The site addressed here, on a TusA family sulfurtransferase, poses a mixed chemical problem: exposed nonpolar side chains lie beside a surface where basic and acidic residues are interspersed. The binder, an antibody Fv, has to meet both kinds of surface at once.

Target sequence: MDVEELKNLKPDLVVDARGQSCPGPMLEAKKALTKVPAGGILEVLSSDKGTRRDLPALCKKMGHEFLGYIEEGGYDRLFVRKKK

Starting design: VH: EVQLVESGGGLVKPGGSLRLSCAASGFTFSNYYMHWVRQTPEKRLEWVATITPIFDLEYFPDSVKGRFTISRDNAKNSLYLQMNSLRAEDTAVYYCARSAFIDGKYYYNAMGVWGQGTTVTVSS VL: DIVMTQTPLSLSVTPGQPASISCKSSQRLDDSDGDAYLNWYLQKPGQSPQLLIYYASNRFSGVPDRFSGSGSGTDFTLKISRVEAEDVGVYYCMQVSQDTDTFGGGTKVEIK

Predicted starting complex, target first:
Amino acid sequence: MDVEELKNLKPDLVVDARGQSCPGPMLEAKKALTKVPAGGILEVLSSDKGTRRDLPALCKKMGHEFLGYIEEGGYDRLFVRKKK
Amino acid sequence: EVQLVESGGGLVKPGGSLRLSCAASGFTFSNYYMHWVRQTPEKRLEWVATITPIFDLEYFPDSVKGRFTISRDNAKNSLYLQMNSLRAEDTAVYYCARSAFIDGKYYYNAMGVWGQGTTVTVSS
Amino acid sequence: DIVMTQTPLSLSVTPGQPASISCKSSQRLDDSDGDAYLNWYLQKPGQSPQLLIYYASNRFSGVPDRFSGSGSGTDFTLKISRVEAEDVGVYYCMQVSQDTDTFGGGTKVEIK
């Protein structure tokens, strides 16, 4: 998804993991996914650059969809669709 | 005294398999990205594999994808590289490396600590 | 994969003189925040590689200030202001920006 499409998403849950170093943002993202309904959208806020690579890989491993991310200066807004 | 000690290198025939180990000490192993990097006889450095601190997410270049598996055992402070279907071009010194920790931050893509290496020779 | 090209292949330097090593990438290595995902390593004779510079310009812990990195986009430089005997070895750049990590071919630094 492009940046404008991502900005128009309405997330079902937002987890703020800014200021956490690895592995904090990934752990928070996985915990938050248990609270998201099937088909729902999770937004993750992360200041850790590793999350850009690792969250898509986690989504693939878990069977979820990584939709993309938005750079916000100093942190990212990362979006996941929970499939099941 | 952060240390990484590789082992398991040796001589193996093409098509064979070998398992490398890396014993880590002096740091909290479970907090770090771990890597394998190899150095060919021509002295080229090649990144081989990365594994995340948690959830065991694995990354490989196309040259080894499908043939190599990286794993870790955080309880034993150990990193592993399983190499299958070995080829002559896999001949190298294999280094275990740990991500950098600088001023309270982890840099997943900077390798701040390296082992001494273990030699793998693939030859008929 | 991103191709990394280092020049020169080797340098022979009089002790106390400066040295400069170039690393060029086939794609940009910086993001919108201006961080450039390029690291420099030194491998001294008989030793494992060691990190010198991370993210183009930041010295790793314990690295002398005679080492400096610069550059952005696709063009990067490592400079040694005054080469010492302990600086001999092979210098490698490494891009760490995307899907795969790749090293440059190396630059050997020797003392005249």
């Amino acid at each position: 998804m492009d940046v404008e499409e991502l900005k128009n998403l309405k997330p079902d849950l937002v987890v703020d993991a800014r200021g956490q170093s690895c592995p904090g943002p990934m752990l928070e993202a996985k915990k938050a996914l248990t609270k998201v309904p099937a088909g729902g959208i999770l937004e993750v806020l992360s200041s850790d650059k590793g999350t850009r690579r690792d969250l898509p890989a986690l989504c693939k491993k878990m069977g979820h969809e990584f939709l993309g991310y938005i750079e916000e200066g100093g942190y990212d807004r990362l979006f996941v669709r929970k499939k099941k | 005294e952060v240390q990484l000690v590789e082992s398991g290198g040796g001589l193996v025939k093409p098509g064979g398999s070998l398992r490398l180990s890396c014993a880590a000490s002096g740091f909290t192993f479970s907090n770090y990205y771990m890597h394998w990097v190899r150095q060919t006889p021509e002295k080229r450095l090649e990144w081989v594999a990365t594994i995340t601190p948690i959830f065991d997410l694995e990354y490989f270049p196309d040259s080894v994808k499908g043939r190599f598996t990286i794993s870790r055992d955080n309880a034993k402070n150990s990193l592993y590289l399983q190499m299958n279907s070995l080829r002559a071009e896999d001949t190298a010194v294999y280094y275990c490396a740990r991500s950098a920790f600088i001023d309270g931050k982890y840099y997943y893509n900077a390798m701040g600590v390296w082992g001494q290496g273990t030699t793998v020779t693939v030859s008929s | 994969d991103i191709v990394m090209t280092q020049t020169p292949l080797s340098l022979s330097v009089t002790p106390g003189q400066p040295a400069s090593i170039s690393c060029k990438s086939s794609q940009r290595l910086d993001d919108s925040d201006g961080d450039a995902y390029l690291n420099w390593y030194l491998q001294k004779p008989g030793q494992s590689p060691q990190l010198l510079i991370y993210y183009a310009s930041n010295r790793f812990s314990g690295v002398p200030d005679r080492f400096s990195g610069s550059g952005s986009g696709t063009d990067f430089t490592l400079k040694i202001s005054r080469v010492e005997a302990e600086d001999v070895g092979v210098y490698y750049c490494m891009q760490v920006s995307q899907d795969t990590d790749t090293f440059g071919g190396g630059t050997k630094v020797e003392i005249k």

All structures and effects on binding come from computational prediction, and none is measured. The prefixes H: and L: mark the binder's heavy and light chains, and target residues carry no prefix. Numbering runs sequentially along each chain rather than by an antibody convention. Each round modifies, and is compared with, the working design, meaning the best so far.

## Round 1

Together, H:Y33K, H:F55Q, H:Y106F and L:D31Q are predicted to be very harmful. In the starting design, H:Y33 and H:Y106 rest on C22, H:Y33 hydrogen-bonds to D54, H:F55 covers M26, L27, K30 and L58, and L:D31 pairs with K49 and R52. The variant cannot be placed reliably, and no single substitution can be blamed.

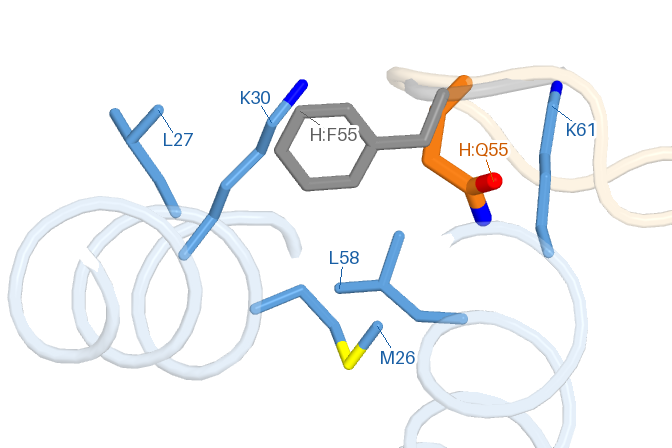
H:F55Q overlaid on the earlier pose, with the old side chain gray, the new one orange, and target residues M26, L27, K30, L58 and K61 blue. Here and below, any dashes link polar atoms that lie close in one sampled model; the text counts only contacts that most of the models share.

## Round 2

The set H:Y33W, H:I54L, H:F55W and H:Y106S is also predicted to be very harmful. It alters residues lying against C22, P23, L27 and their neighbors, and no dependable complex emerges. Two tryptophans may crowd the interface, although their effect is not isolated.

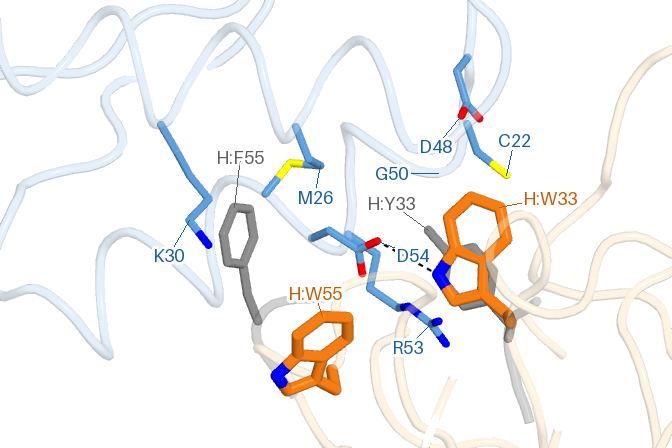
H:Y33W and H:F55W, with nearby residues including C22, M26, K30 and D54.

## Round 3

Pairing H:T52A with H:Y59G is predicted to be severely harmful. H:T52 only grazes D54, whereas H:Y59 lies across R53 and A57 and hydrogen-bonds to D54 and the R53 backbone. Losing that ring plausibly explains why the pose becomes uncertain, but H:T52A may contribute.

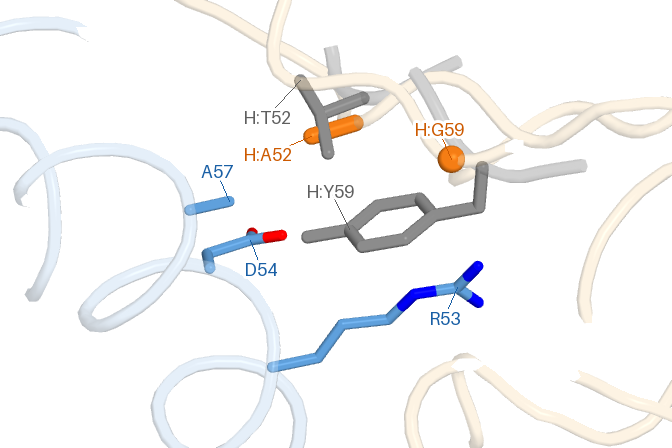
H:Y59G and H:T52A beside R53, D54 and A57.

## Round 4

H:K105R is predicted to be harmless but brings no gain, so it is not kept. The lysine, in CDR-H3, has no stable target contact, and the arginine merely brushes S47.

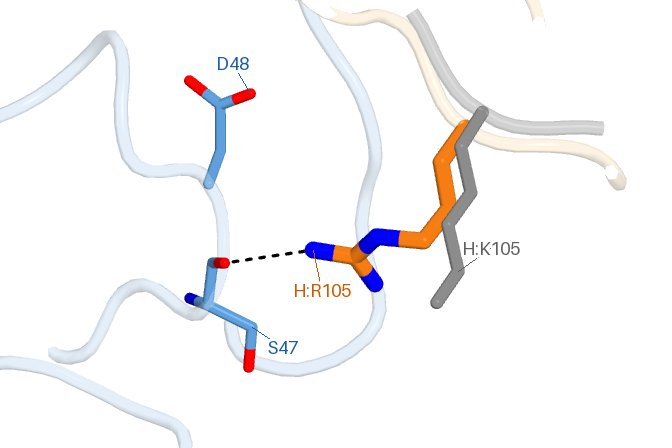
H:K105R near S47 and D48.

## Round 5

On its own, H:L57S is predicted to be very harmful. This CDR-H2 leucine sits against D54, A57 and L58 on a target helix. Serine is probably too small and polar to cover that surface, and the variant has no reliable pose.

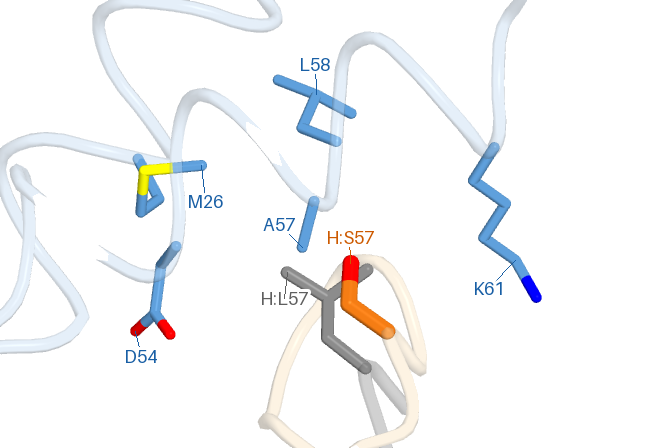
H:L57S with M26, D54, A57, L58 and K61.

## Round 6

L:D33N is predicted to be helpful and enters the working design. The CDR-L1 aspartate forms a salt bridge with K49 but also lies near the acidic E71. Asparagine lightly touches K49, R52 and the stretch from E72 to Y75, while L:Y37 gains packing against K49. Relief of charge repulsion appears to outweigh the lost salt bridge.

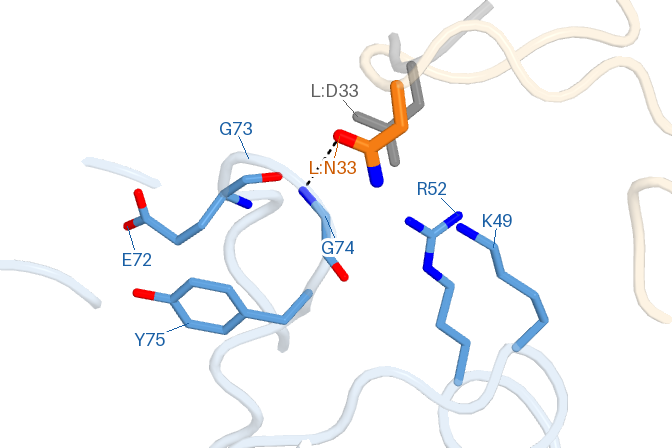
L:D33N with K49, R52 and E72 through Y75.

## Round 7

In the updated design, H:K105R is again predicted to be harmless, without benefit, and is left out. Neither side chain engages the target consistently.

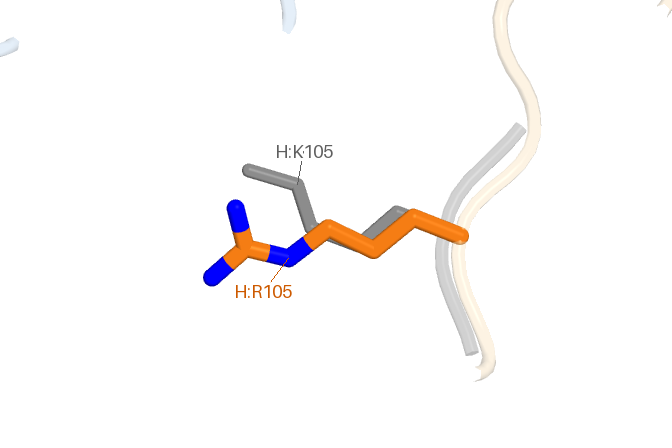
H:K105R, with no target residue close enough to draw.

## Round 8

The combination of H:T52S and H:K105R is predicted to be harmless, and the working design stays as it is. Serine skims D54 as threonine does, and the arginine finds no partner. L:Y37 loses its packing against K49 at no evident cost.

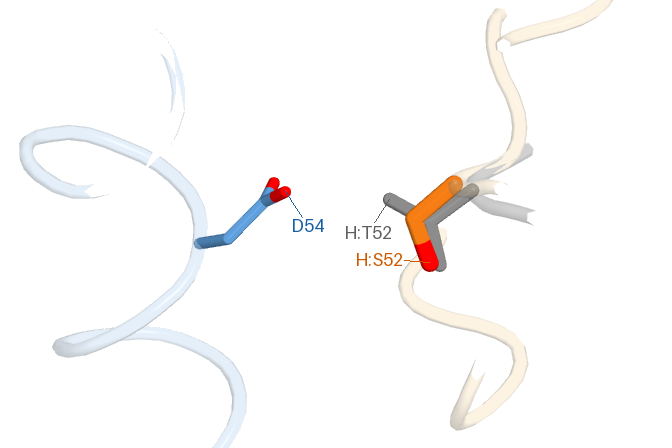
H:T52S beside D54.

## Round 9

As a group, H:I54L, H:D103G, H:K105R and H:M111L are predicted to be helpful, and all four are carried forward. H:L54 keeps the contact with P23 but not L27. H:R105 now lies against S21 and forms a salt bridge with D48, while heavy positions 103 and 111 make no steady contact before or after.

Elsewhere, H:P53 meets P23, the H:Y106 backbone hydrogen-bonds to S21, and H:Y108 bonds to the G50 backbone. H:Y33 loses its packing against D54, and L:D31 and L:D35 lose their salt bridges to K49. A closer fit around the S21 loop may underlie the gain, but no one substitution can be credited.

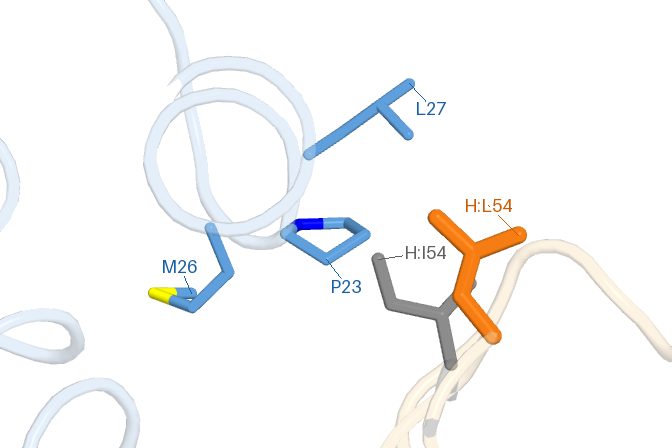
H:I54L with P23, M26 and L27.

## Round 10

H:F55Q is predicted to be harmful. The CDR-H2 phenylalanine contacts M26, K30 and L58, and its backbone hydrogen-bonds to K61. Glutamine holds none of these, the pose shifts, and the hydrogen bonds to S21 and G50 disappear. A polar amide seems poorly suited to this largely nonpolar patch.

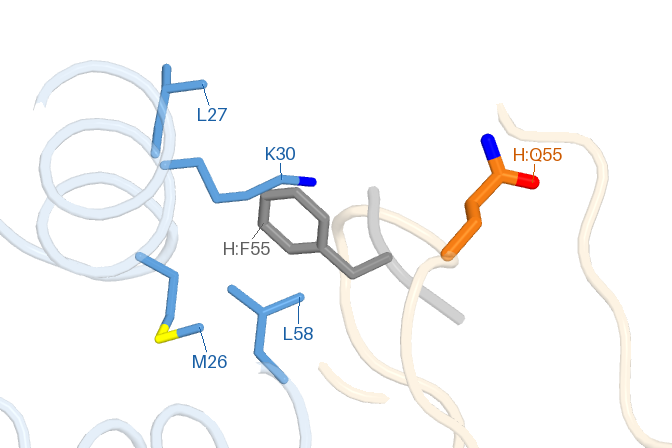
H:F55Q with M26, L27, K30 and L58.

## Round 11

The substitution H:Y59W is predicted to be very harmful. Tryptophan still lies against R53 and A57 but lacks the tyrosine's hydrogen bonds to R53 and D54, and H:Y108 loses its bond to G50. The larger ring may fit poorly, though the contacts alone do not establish the cause.

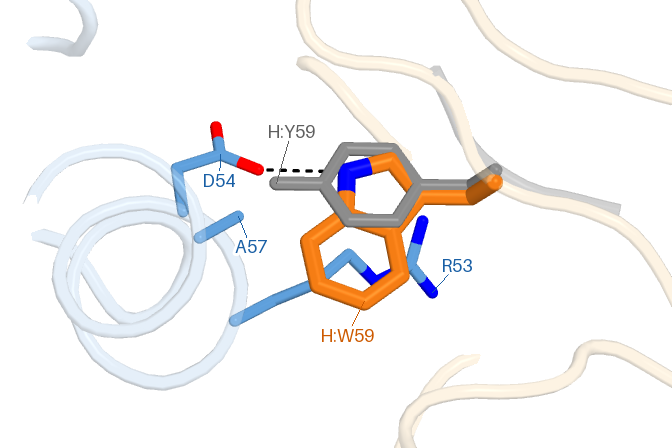
H:Y59W beside R53, D54 and A57.

## Round 12

Jointly, H:T52S and H:N109D are predicted to be helpful, and both are retained. H:S52 gives up a marginal contact with D54, while H:D109, in CDR-H3, forms a salt bridge with K49 where asparagine has no steady partner. H:Y108 trades its G50 bond and R53 packing for a hydrogen bond to K49, and L:S32 gains a backbone bond with G74. The new charge pair is the likelier source of the gain, since the serine shows no benefit in round 8.

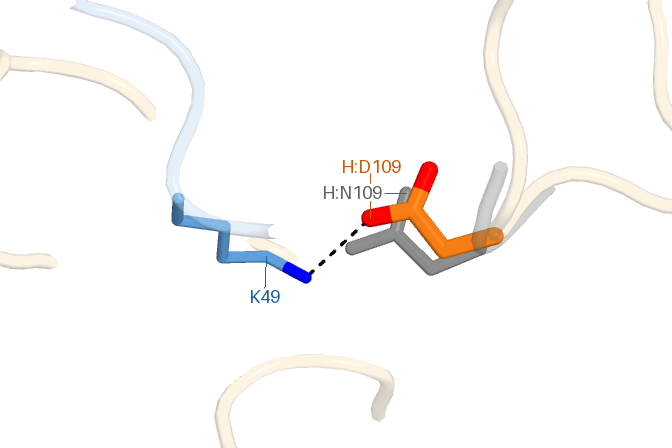
H:N109D beside K49.

## Round 13

H:D109I is predicted to be severely harmful. Isoleucine cannot pair with K49 and only grazes R53, and the hydrogen bonds from H:Y108 to K49 and H:Y106 to S21 are lost. L:D31 regains its salt bridge with K49, apparently without compensating.

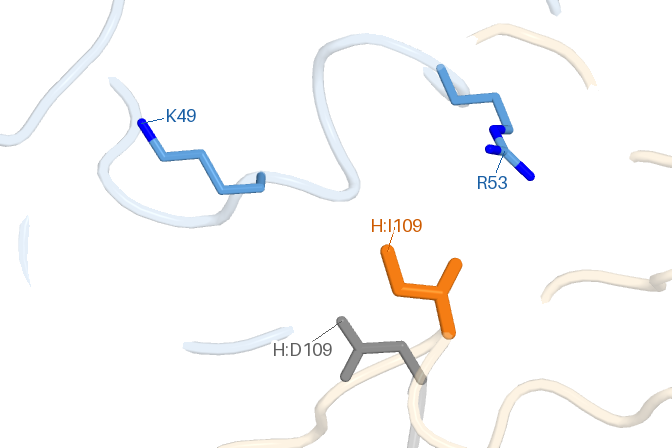
H:D109I with K49 and R53.

## Round 14

Repeated in the current working design, H:F55Q is predicted to be very harmful. Without the ring against M26, L27, K30 and L58, no trustworthy pose is found, which reinforces the inference that this patch needs nonpolar cover.

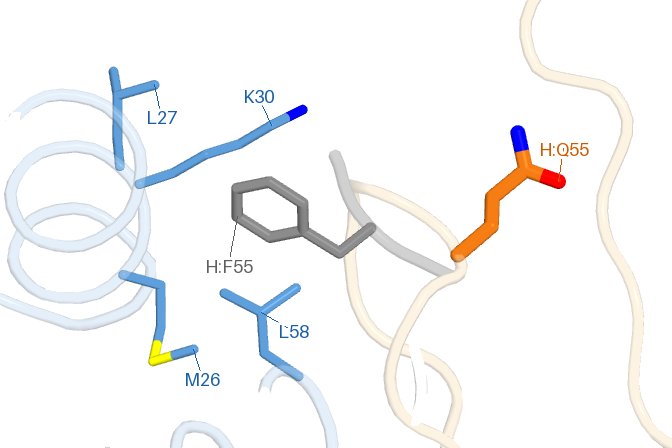
H:F55Q overlaid on the earlier pose, with M26, L27, K30 and L58.

## Round 15

In CDR-L1, L:Y37R is predicted to be highly harmful. Tyrosine packs against K49, whereas arginine hardly reaches it, and K49 loses its bonds to H:D109 and H:Y108. A positive charge beside the lysine probably disrupts this network.

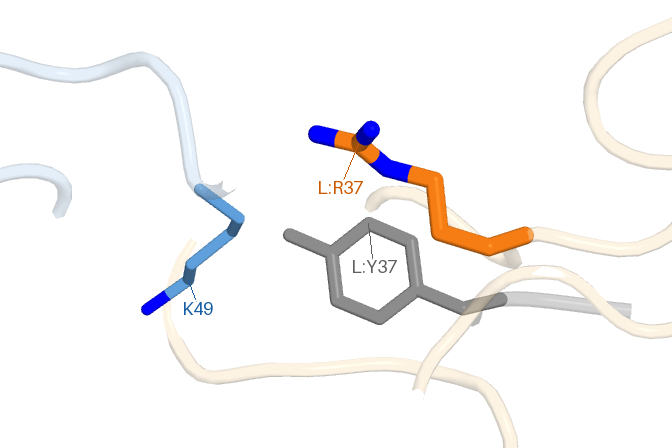
L:Y37R beside K49.

## Round 16

Combining H:R105V, H:D109S, L:D35N and L:D99S is predicted to be very harmful. The H:D109 salt bridge to K49 vanishes, and the contacts of H:R105 with S21 and L:D99 with R53 dwindle to light touches. L:N35 adds only a faint contact with K49. The lost acid at heavy position 109 echoes round 13, but the damage may be shared.

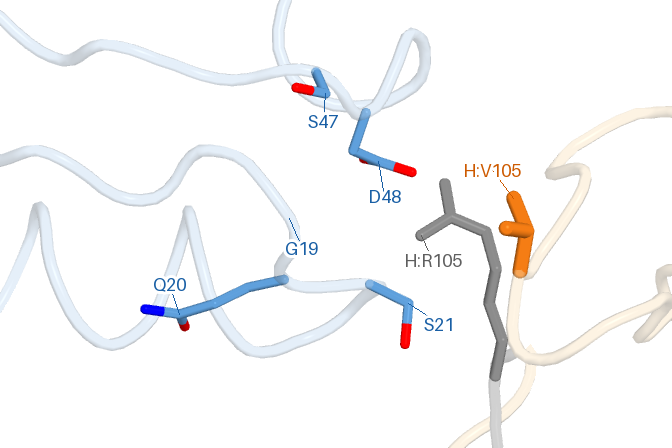
H:R105V with G19, Q20, S21, S47 and D48.

## Round 17

H:Y59F is predicted to be helpful and is adopted. Phenylalanine gives up both tyrosine hydrogen bonds yet packs against D54 as well as R53 and A57. H:Y108 returns to R53, while L:D99 loses its backbone bond to that residue. The hydroxyl thus seems dispensable, which suggests that tryptophan's difficulty in round 11 is its size or shape.

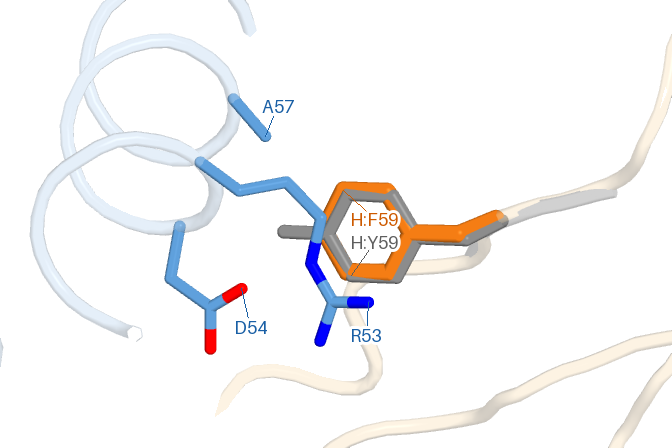
H:Y59F beside R53, D54 and A57.

## Round 18

The set H:R105K, H:D109N, L:D31E and L:D99T is predicted to be harmful. Three positions change little: H:K105 still skims S21, L:E31 still pairs with R52 near E71, and L:T99 still rests on R53. H:N109, however, loses the salt bridge to K49, and hydrogen bonds from H:Y108 and L:V96 to K49 and from H:Y106 to S21 also go. A weakened K49 network is a likely cause, though not an isolated one.

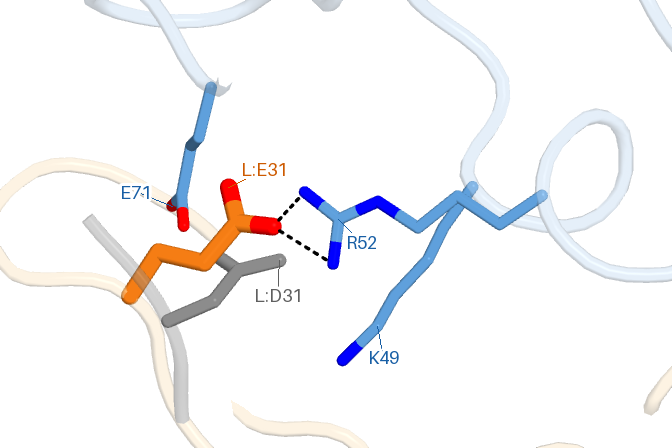
L:D31E with K49, R52 and E71.

## The final design

The best design is that of round 17, predicted to be far better than the start. It carries H:T52S, H:I54L, H:Y59F, H:D103G, H:K105R, H:N109D, H:M111L and L:D33N.

Final design: VH: EVQLVESGGGLVKPGGSLRLSCAASGFTFSNYYMHWVRQTPEKRLEWVATISPLFDLEFFPDSVKGRFTISRDNAKNSLYLQMNSLRAEDTAVYYCARSAFIGGRYYYDALGVWGQGTTVTVSS VL: DIVMTQTPLSLSVTPGQPASISCKSSQRLDDSNGDAYLNWYLQKPGQSPQLLIYYASNRFSGVPDRFSGSGSGTDFTLKISRVEAEDVGVYYCMQVSQDTDTFGGGTKVEIK

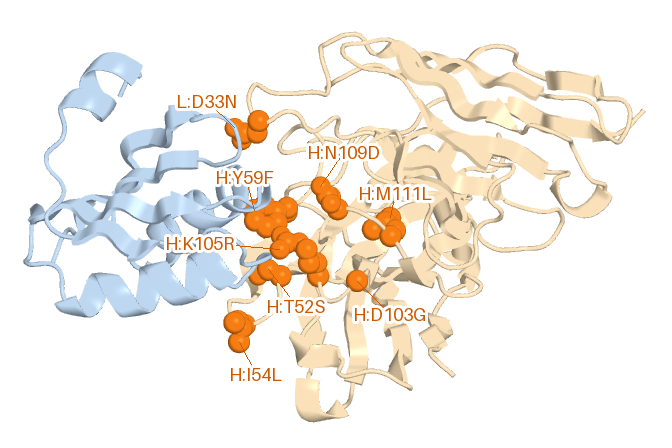
The final complex, with the target pale blue, the binder pale orange and side chains that differ from the start as orange spheres.

The predictions favor a nonpolar CDR-H2 face against the target's helices: H:F55 over M26, L27, K30 and L58, H:L57 against D54, A57 and L58, and a plain phenyl ring at H:F59 across R53, D54 and A57. Alongside, H:P53 and H:L54 cover P23, and H:Y33 contacts C22 and hydrogen-bonds to D54.

On the charged surface, they favor surrounding K49 with an acid at H:D109, the tyrosines H:Y108 and L:Y37, and the L:V96 backbone. Placement of charge appears to matter: L:D31 pairs with R52, but light position 33, near E71, does better as a neutral amide. The changes to avoid are polar replacements for H:F55 or H:L57, tryptophan at heavy position 59, a positive charge in place of L:Y37, and removal of the acid at H:D109.